Designing a minibinder for a Psychrosphaera DUF1801 protein

The target is a DUF1801 domain-containing protein from an unclassified Psychrosphaera, and the sequence used may be just one domain of it.

Target sequence: MQYDVNTPEHYVAALEDDWRKEKLLLLQQKILEMAPETELSINYKMLCFKINDIVMCHLNAQKNTVSLYVGNISKVDPTGQLLKGYNLGKGCIRLSKTKSITNENFTSFLTKMVTMGRSGIDLSC

The starting design is a helical minibinder of 70 residues: MLIEKIIEIILRKFKKLMIKNGIKPEYPQIFYVVQDYLEKNGIDLSDDEIDKMVEYLQEKLEEFLKELNQ

Predicted starting complex, target first:
Amino acid sequence: MQYDVNTPEHYVAALEDDWRKEKLLLLQQKILEMAPETELSINYKMLCFKINDIVMCHLNAQKNTVSLYVGNISKVDPTGQLLKGYNLGKGCIRLSKTKSITNENFTSFLTKMVTMGRSGIDLSC
Amino acid sequence: MLIEKIIEIILRKFKKLMIKNGIKPEYPQIFYVVQDYLEKNGIDLSDDEIDKMVEYLQEKLEEFLKELNQ
Repeated sequence: MQYDVNTPEHYVAALEDDWRKEKLLLLQQKILEMAPETELSINYKMLCFKINDIVMCHLNAQKNTVSLYVGNISKVDPTGQLLKGYNLGKGCIRLSKTKSITNENFTSFLTKMVTMGRSGIDLSC
Repeated sequence: MLIEKIIEIILRKFKKLMIKNGIKPEYPQIFYVVQDYLEKNGIDLSDDEIDKMVEYLQEKLEEFLKELNQ
């Protein structure tokens, strides 16, 4: 799904009122709580999160998933233990309806992602 | 056959951009361009099919970047 929007507020307003909106908004909330200094914008028709002028991740609601695009997942989770059991693409985490984003391991992944972003580490791939 | 032609068209577009800009496109950018092409042409593919296209494109563009740096 591609939403023809130019602001984060319009993106959220365009979302279908279903589990994808709910999960996307919770994920956005978790990231912004961890890093209130994050700049939120639209890039590639997706939500784009920047810290210190560096893109940290993109977030998008798709047909059957909520996808978190982190360019180099292996930099954040080198052992693969934090994202064990998650559906990973090359530079994305594909979250289904039932896949938790509130458990300890996933929250630790987000925390490390934010910490690396604050340190100026380029996570793009 | 149709999917292969779409891949070829998009790959050529990205290669031209890489020659001009010297920068490989990001994974979400490749997804955006693929999704945009499919929607504008009324082509409805599954998430898995789109992901396979995007991953293939990324692989080929990484190969092309190595060629440009030689």

The site combines the target's strand residues Met46, His58, Asn60, Tyr69 and Arg94 with surrounding loops, including Tyr44, Gln62 to Thr65, Lys90 and both ends of the chain. Every structure and every change in binding here is a computed prediction, with no measurement to confirm it. Each binder mutant is made from the running best and compared with it.

1. Q: What does Q35E, in the binder's second helix, do? A: Predicted affinity is lower. Gln35 only grazes the target's Met1 and Gln2, whereas Glu35 hydrogen-bonds to target Gln62. The new bond may not repay the cost of drawing a charged group out of water. The starting design remains the running best.

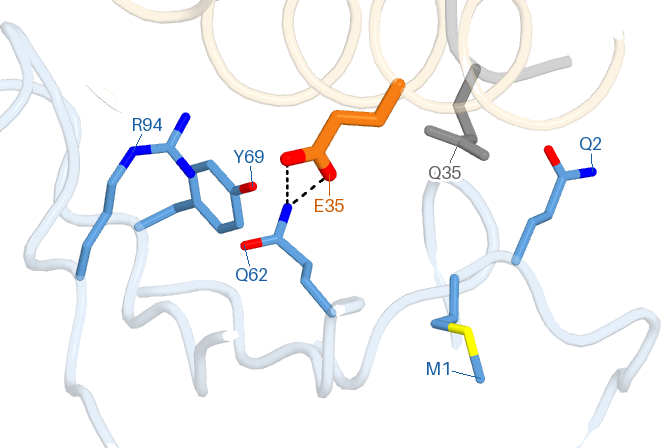
Q35E with target Met1, Gln2 and Gln62; in the close-ups, the old side chain is gray, the new one orange and the target's residues blue. Only one of the repeated predictions is pictured each time, with dashes for its possible hydrogen bonds; the text follows the consensus of the predictions, so the two can differ.

2. Q: How does P28I, in the same helix, fare? A: It is a predicted loss and is dropped. Ile28 rests against the same target residues as proline: Tyr44, Met46, His58 and Tyr69. Binder Asp47 gains a hydrogen bond to target Thr65, but binder Glu26 loses its bond to target Tyr44, and binder Tyr32 parts from target Gln2. The bulkier side chain may shift the helix.

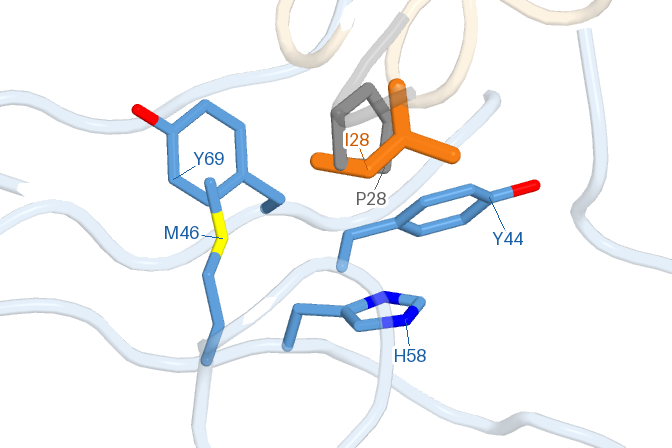
P28I with target Tyr44, Met46, His58 and Tyr69.

3. Q: What happens with Y32R, one turn further along? A: The modelled interaction gets weaker, so Tyr32 stays. Its ring lies against the target's Gln2, Tyr44 and Lys45. Arginine hydrogen-bonds to Gln2 and to the backbone of the other two, while binder Phe31 loses contact with target Met46. Despite added polar contacts from binder Asp47 and Asp48, the lost packing seems to matter more.

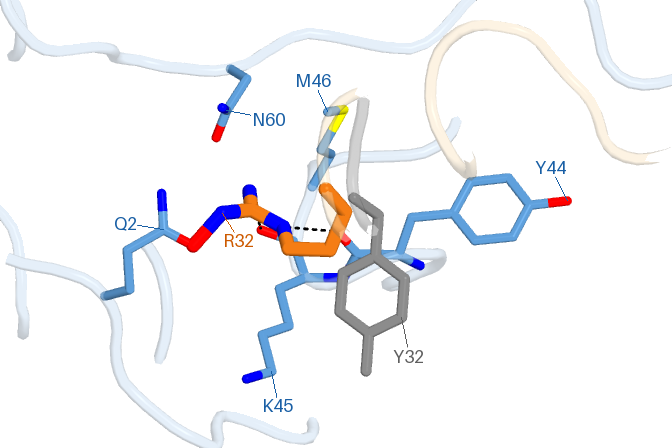
Y32R with target Gln2, Tyr44, Lys45 and Met46.

4. Q: And Q58H, in the third helix? A: This mutant is a far better predicted binder and becomes the running best. Binder Gln58 hardly reaches the target's Lys90 and Cys125; histidine sits against Cys125 and hydrogen-bonds to its backbone. Binder Tyr27, Gln35 and Asp47 also gain contact with target Cys125, Met1 and Gln62, respectively, though binder Glu26 loses its bond to target Tyr44. The ring plausibly steadies the target's C-terminal end against the binder.

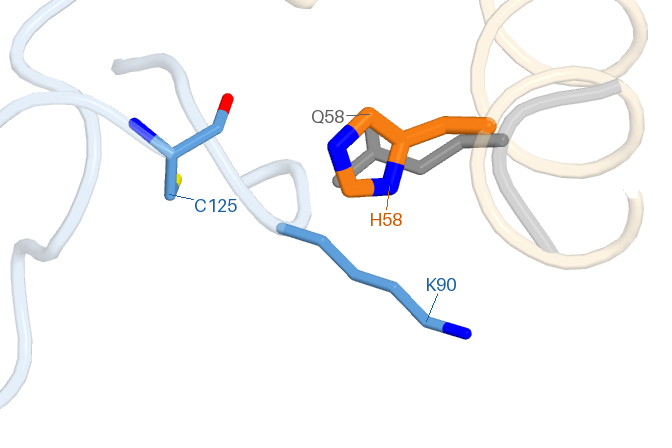
Q58H with target Lys90 and Cys125.

5. Q: What comes of D36T, in the second helix? A: Predicted affinity is about the same, and Asp36 stays. Both aspartate and threonine hydrogen-bond to the target's Gln2, which suggests that the negative charge is dispensable here.

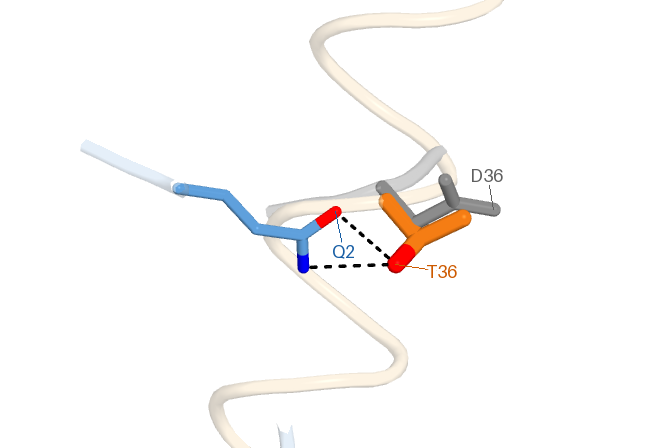
D36T with target Gln2.

6. Q: How does Y27I, near the start of that helix, compare? A: It is predicted to be harmless but is not adopted. Tyr27 touches the target's Tyr69, Lys90, Gly91 and Cys125; isoleucine keeps only Tyr69 and Lys90. Binder His58 and Glu62 form new contacts with target Lys90, perhaps making up the difference.

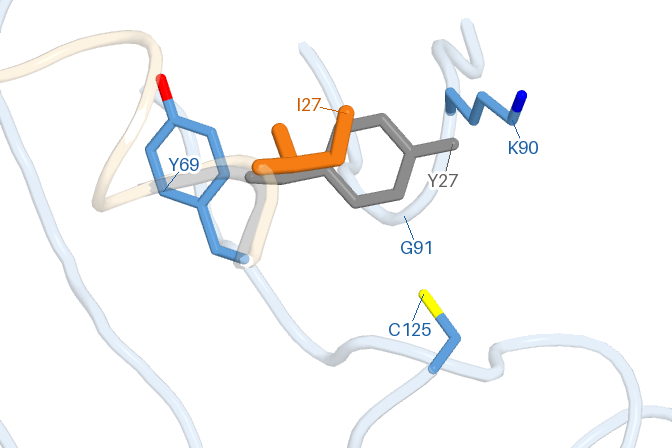
Y27I with target Tyr69, Lys90, Gly91 and Cys125.

7. Q: What about Y27L at the same position? A: The modelled interaction is essentially unchanged, and Tyr27 stays. Leucine retains the target's Tyr69 and Gly91 but gives up Lys90 and Cys125. All three side chains touch Tyr69, so hydrophobic contact there may be what this position chiefly supplies.

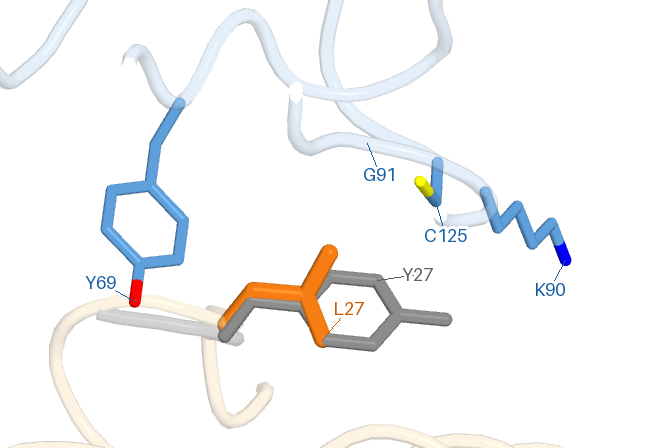
Y27L with target Tyr69, Lys90, Gly91 and Cys125.

8. Q: What is the effect of Y32F, in the second helix? A: There is no clear predicted gain or loss, so the running best stands. Phenylalanine covers the target's Gln2, Tyr44 and Lys45 just as tyrosine does. Together with the arginine mutant, this suggests that the ring matters and its hydroxyl does not.

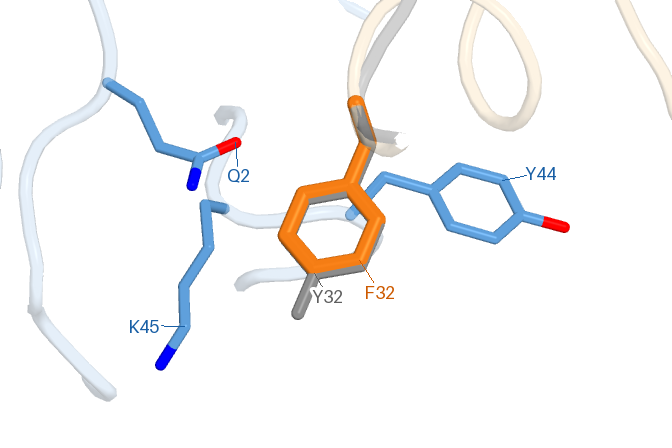
Y32F with target Gln2, Tyr44 and Lys45.

9. Q: How does P28E, in the same helix, turn out? A: Predicted affinity is much lower, and Pro28 stays. Glutamate keeps proline's target neighbours and adds a hydrogen bond to the target's His58. Binder Glu26 regains contact with target Tyr44, while binder Tyr27 loses target Lys90 and Gly91. Burying a charge among methionine and aromatic rings is probably costly, as is the extra length.

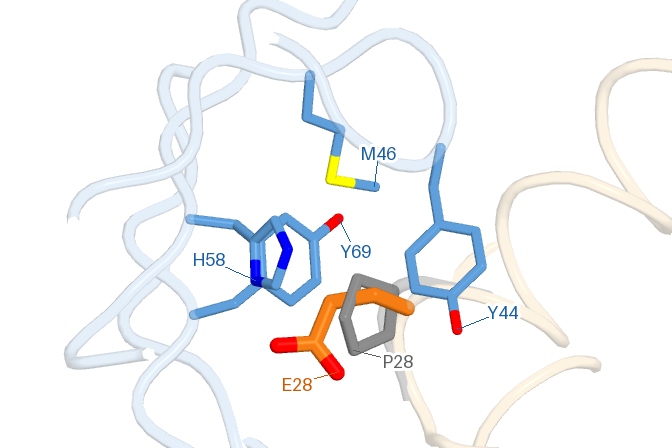
P28E with target Tyr44, Met46, His58 and Tyr69.

10. Q: What does D47Y, in the third helix, do? A: It is a large predicted loss and is discarded. Asp47 hydrogen-bonds to the backbone of the target's Lys63, Asn64 and Thr65, and to the Thr65 side chain. Tyrosine trades these bonds for one to target Gln62, and leans on that residue, Thr65 and Arg94. Binder Asp44 and Leu45 also lose their links to target Lys63, and binder Asp51 its bond to target Gln62. A compact carboxylate seems to anchor this loop as a bulky ring cannot.

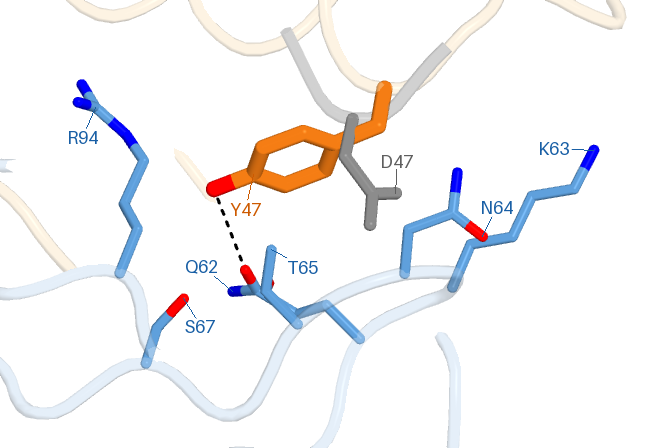
D47Y with target Gln62, Lys63, Asn64, Thr65 and Arg94.

11. Q: What follows from E26N, in the loop before the second helix? A: It is predicted to be helpful and becomes the running best. Like glutamate, asparagine only brushes the target near Tyr44 and Cys125. Binder Tyr27 gains a hydrogen bond to the backbone of target Lys90, and binder Gln29 gains one to target Tyr44, while binder Pro28 loses touch with that tyrosine. The benefit appears indirect, perhaps through how the helix is seated.

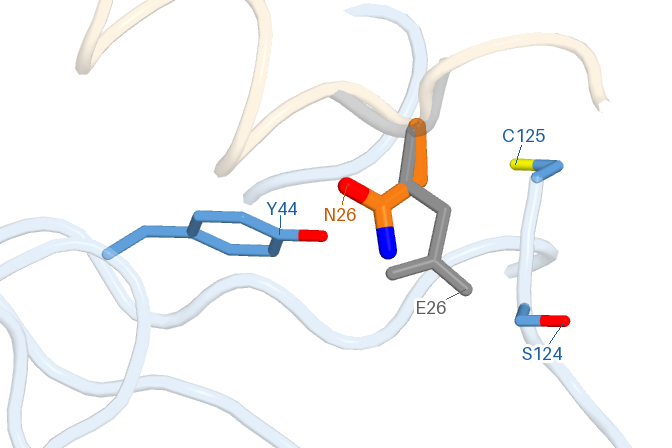
E26N with target Tyr44, Ser124 and Cys125.

12. Q: How does P28Y, in the second helix, fare? A: It is predicted to be very harmful and is dropped. Pro28 nestles against the target's Met46, His58 and Tyr69, but with tyrosine the binder cannot be placed reliably, so no new contacts can be described. Isoleucine, glutamate and tyrosine all exceed proline in size and lack its backbone constraint; either difference could explain the predicted losses.

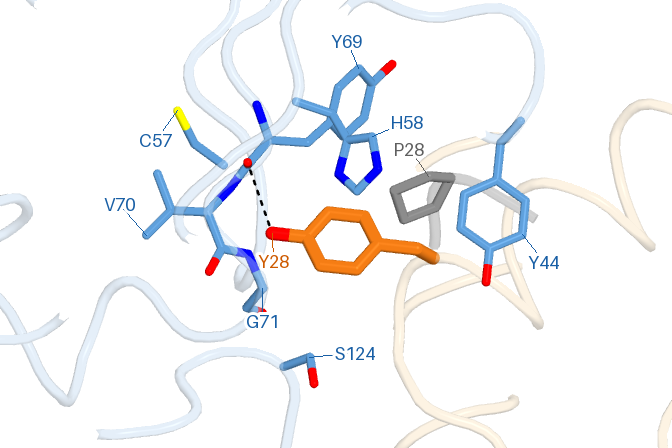
P28Y with target Tyr44, His58 and Tyr69.

13. Q: And Q29E, the next residue along? A: Predicted affinity holds about level, and Gln29 stays. Glutamate, like glutamine, lies against the target's Tyr44 and hydrogen-bonds to it. Binder Pro28 regains contact with that tyrosine, to no evident effect.

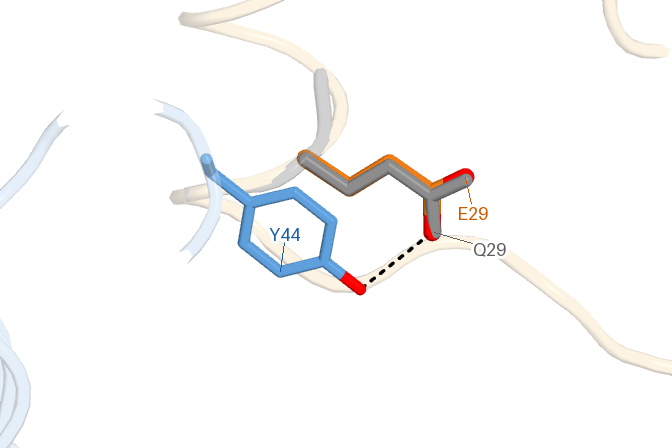
Q29E with target Tyr44.

14. Q: What happens with I3V, in the first helix? A: The mutation is predicted to be neutral and is not kept. Neither side chain makes lasting contact with the target, so trimming a methyl group has little to act on at the interface.

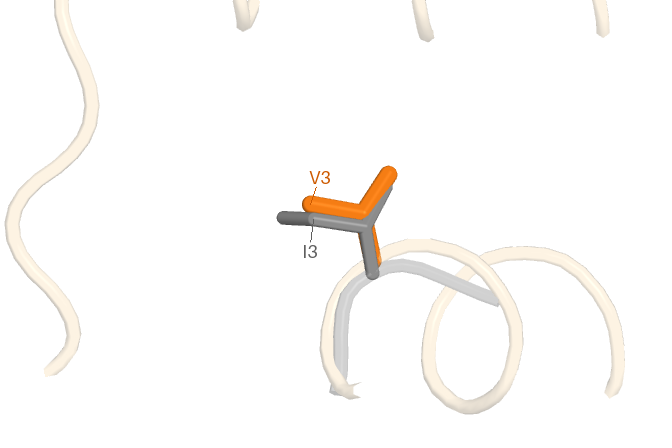
I3V, with no target residue close enough to be drawn.

15. Q: How does Q29H, in the second helix, compare? A: The mutant is a similar predicted binder, and the running best stands. Histidine preserves both the packing and the hydrogen bond with the target's Tyr44. Several polar side chains seem able to fill this role.

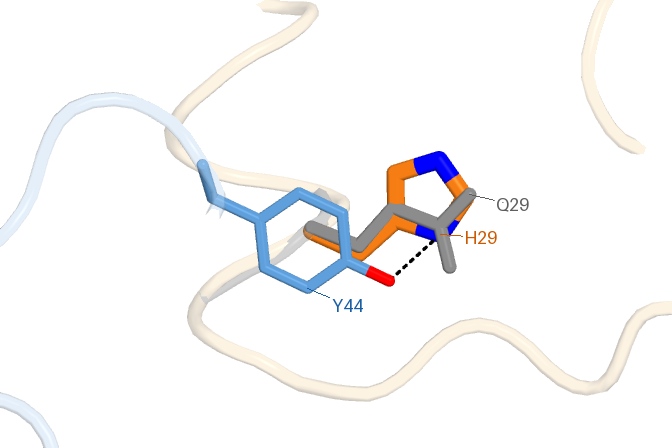
Q29H with target Tyr44.

16. Q: What does D44E, in the loop before the third helix, do? A: The modelled interaction stays about as strong, and Asp44 is retained. Glutamate keeps the salt bridge to the target's Lys63. Binder Glu39 and Leu45 lose their hydrogen bonds to target Gln2 and Lys63, respectively, with little apparent cost.

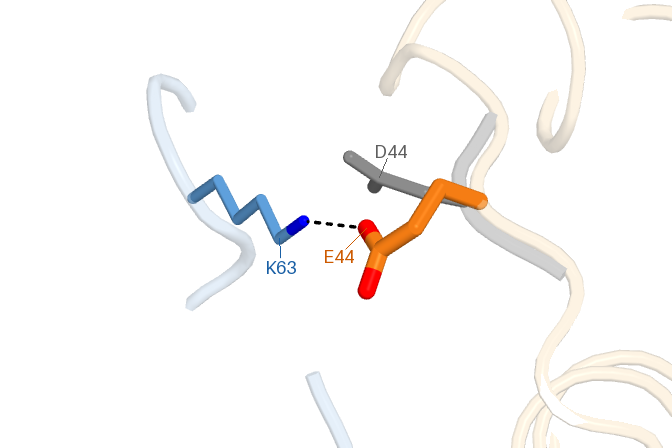
D44E with target Lys63.

The best design overall carries Q58H and E26N. Its predicted affinity is much higher than that of the starting design, and its interface is modelled with confidence.

Final sequence: MLIEKIIEIILRKFKKLMIKNGIKPNYPQIFYVVQDYLEKNGIDLSDDEIDKMVEYLHEKLEEFLKELNQ

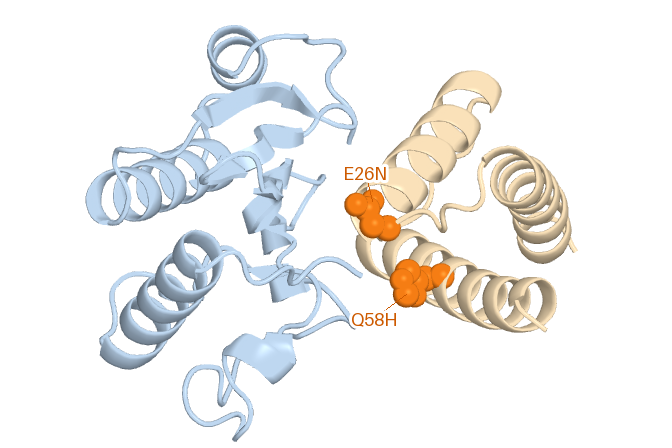
The final complex, with the target in pale blue, the binder in pale orange and the side chains that differ from the start as orange spheres.

For this target, the predictions favor a close-fitting hydrophobic centre with polar anchors around it. That means proline at binder position 28 against the target's Met46, His58 and Tyr69, an aromatic ring at binder 32 over target Tyr44 and Lys45, and tyrosine, isoleucine or leucine at binder 27 against target Tyr69.

Around that centre, they favor aspartate at binder 47 for the target's Lys63 to Thr65 loop, histidine at binder 58 for target Cys125, and asparagine over glutamate at binder 26. Binder 29 accepts varied polar partners for target Tyr44, and binder 44 accepts either acidic residue opposite target Lys63. Binder Asp51 and Glu55 form salt bridges with target Arg94, and binder Phe31 covers target Met46, though none of these is tested by mutation.

The changes to avoid in the binder are larger or charged residues at 28, a bulky ring at 47, arginine at 32 and glutamate at 35. An added hydrogen bond alone is a poor guide, since several mutants gain one and still lose predicted affinity.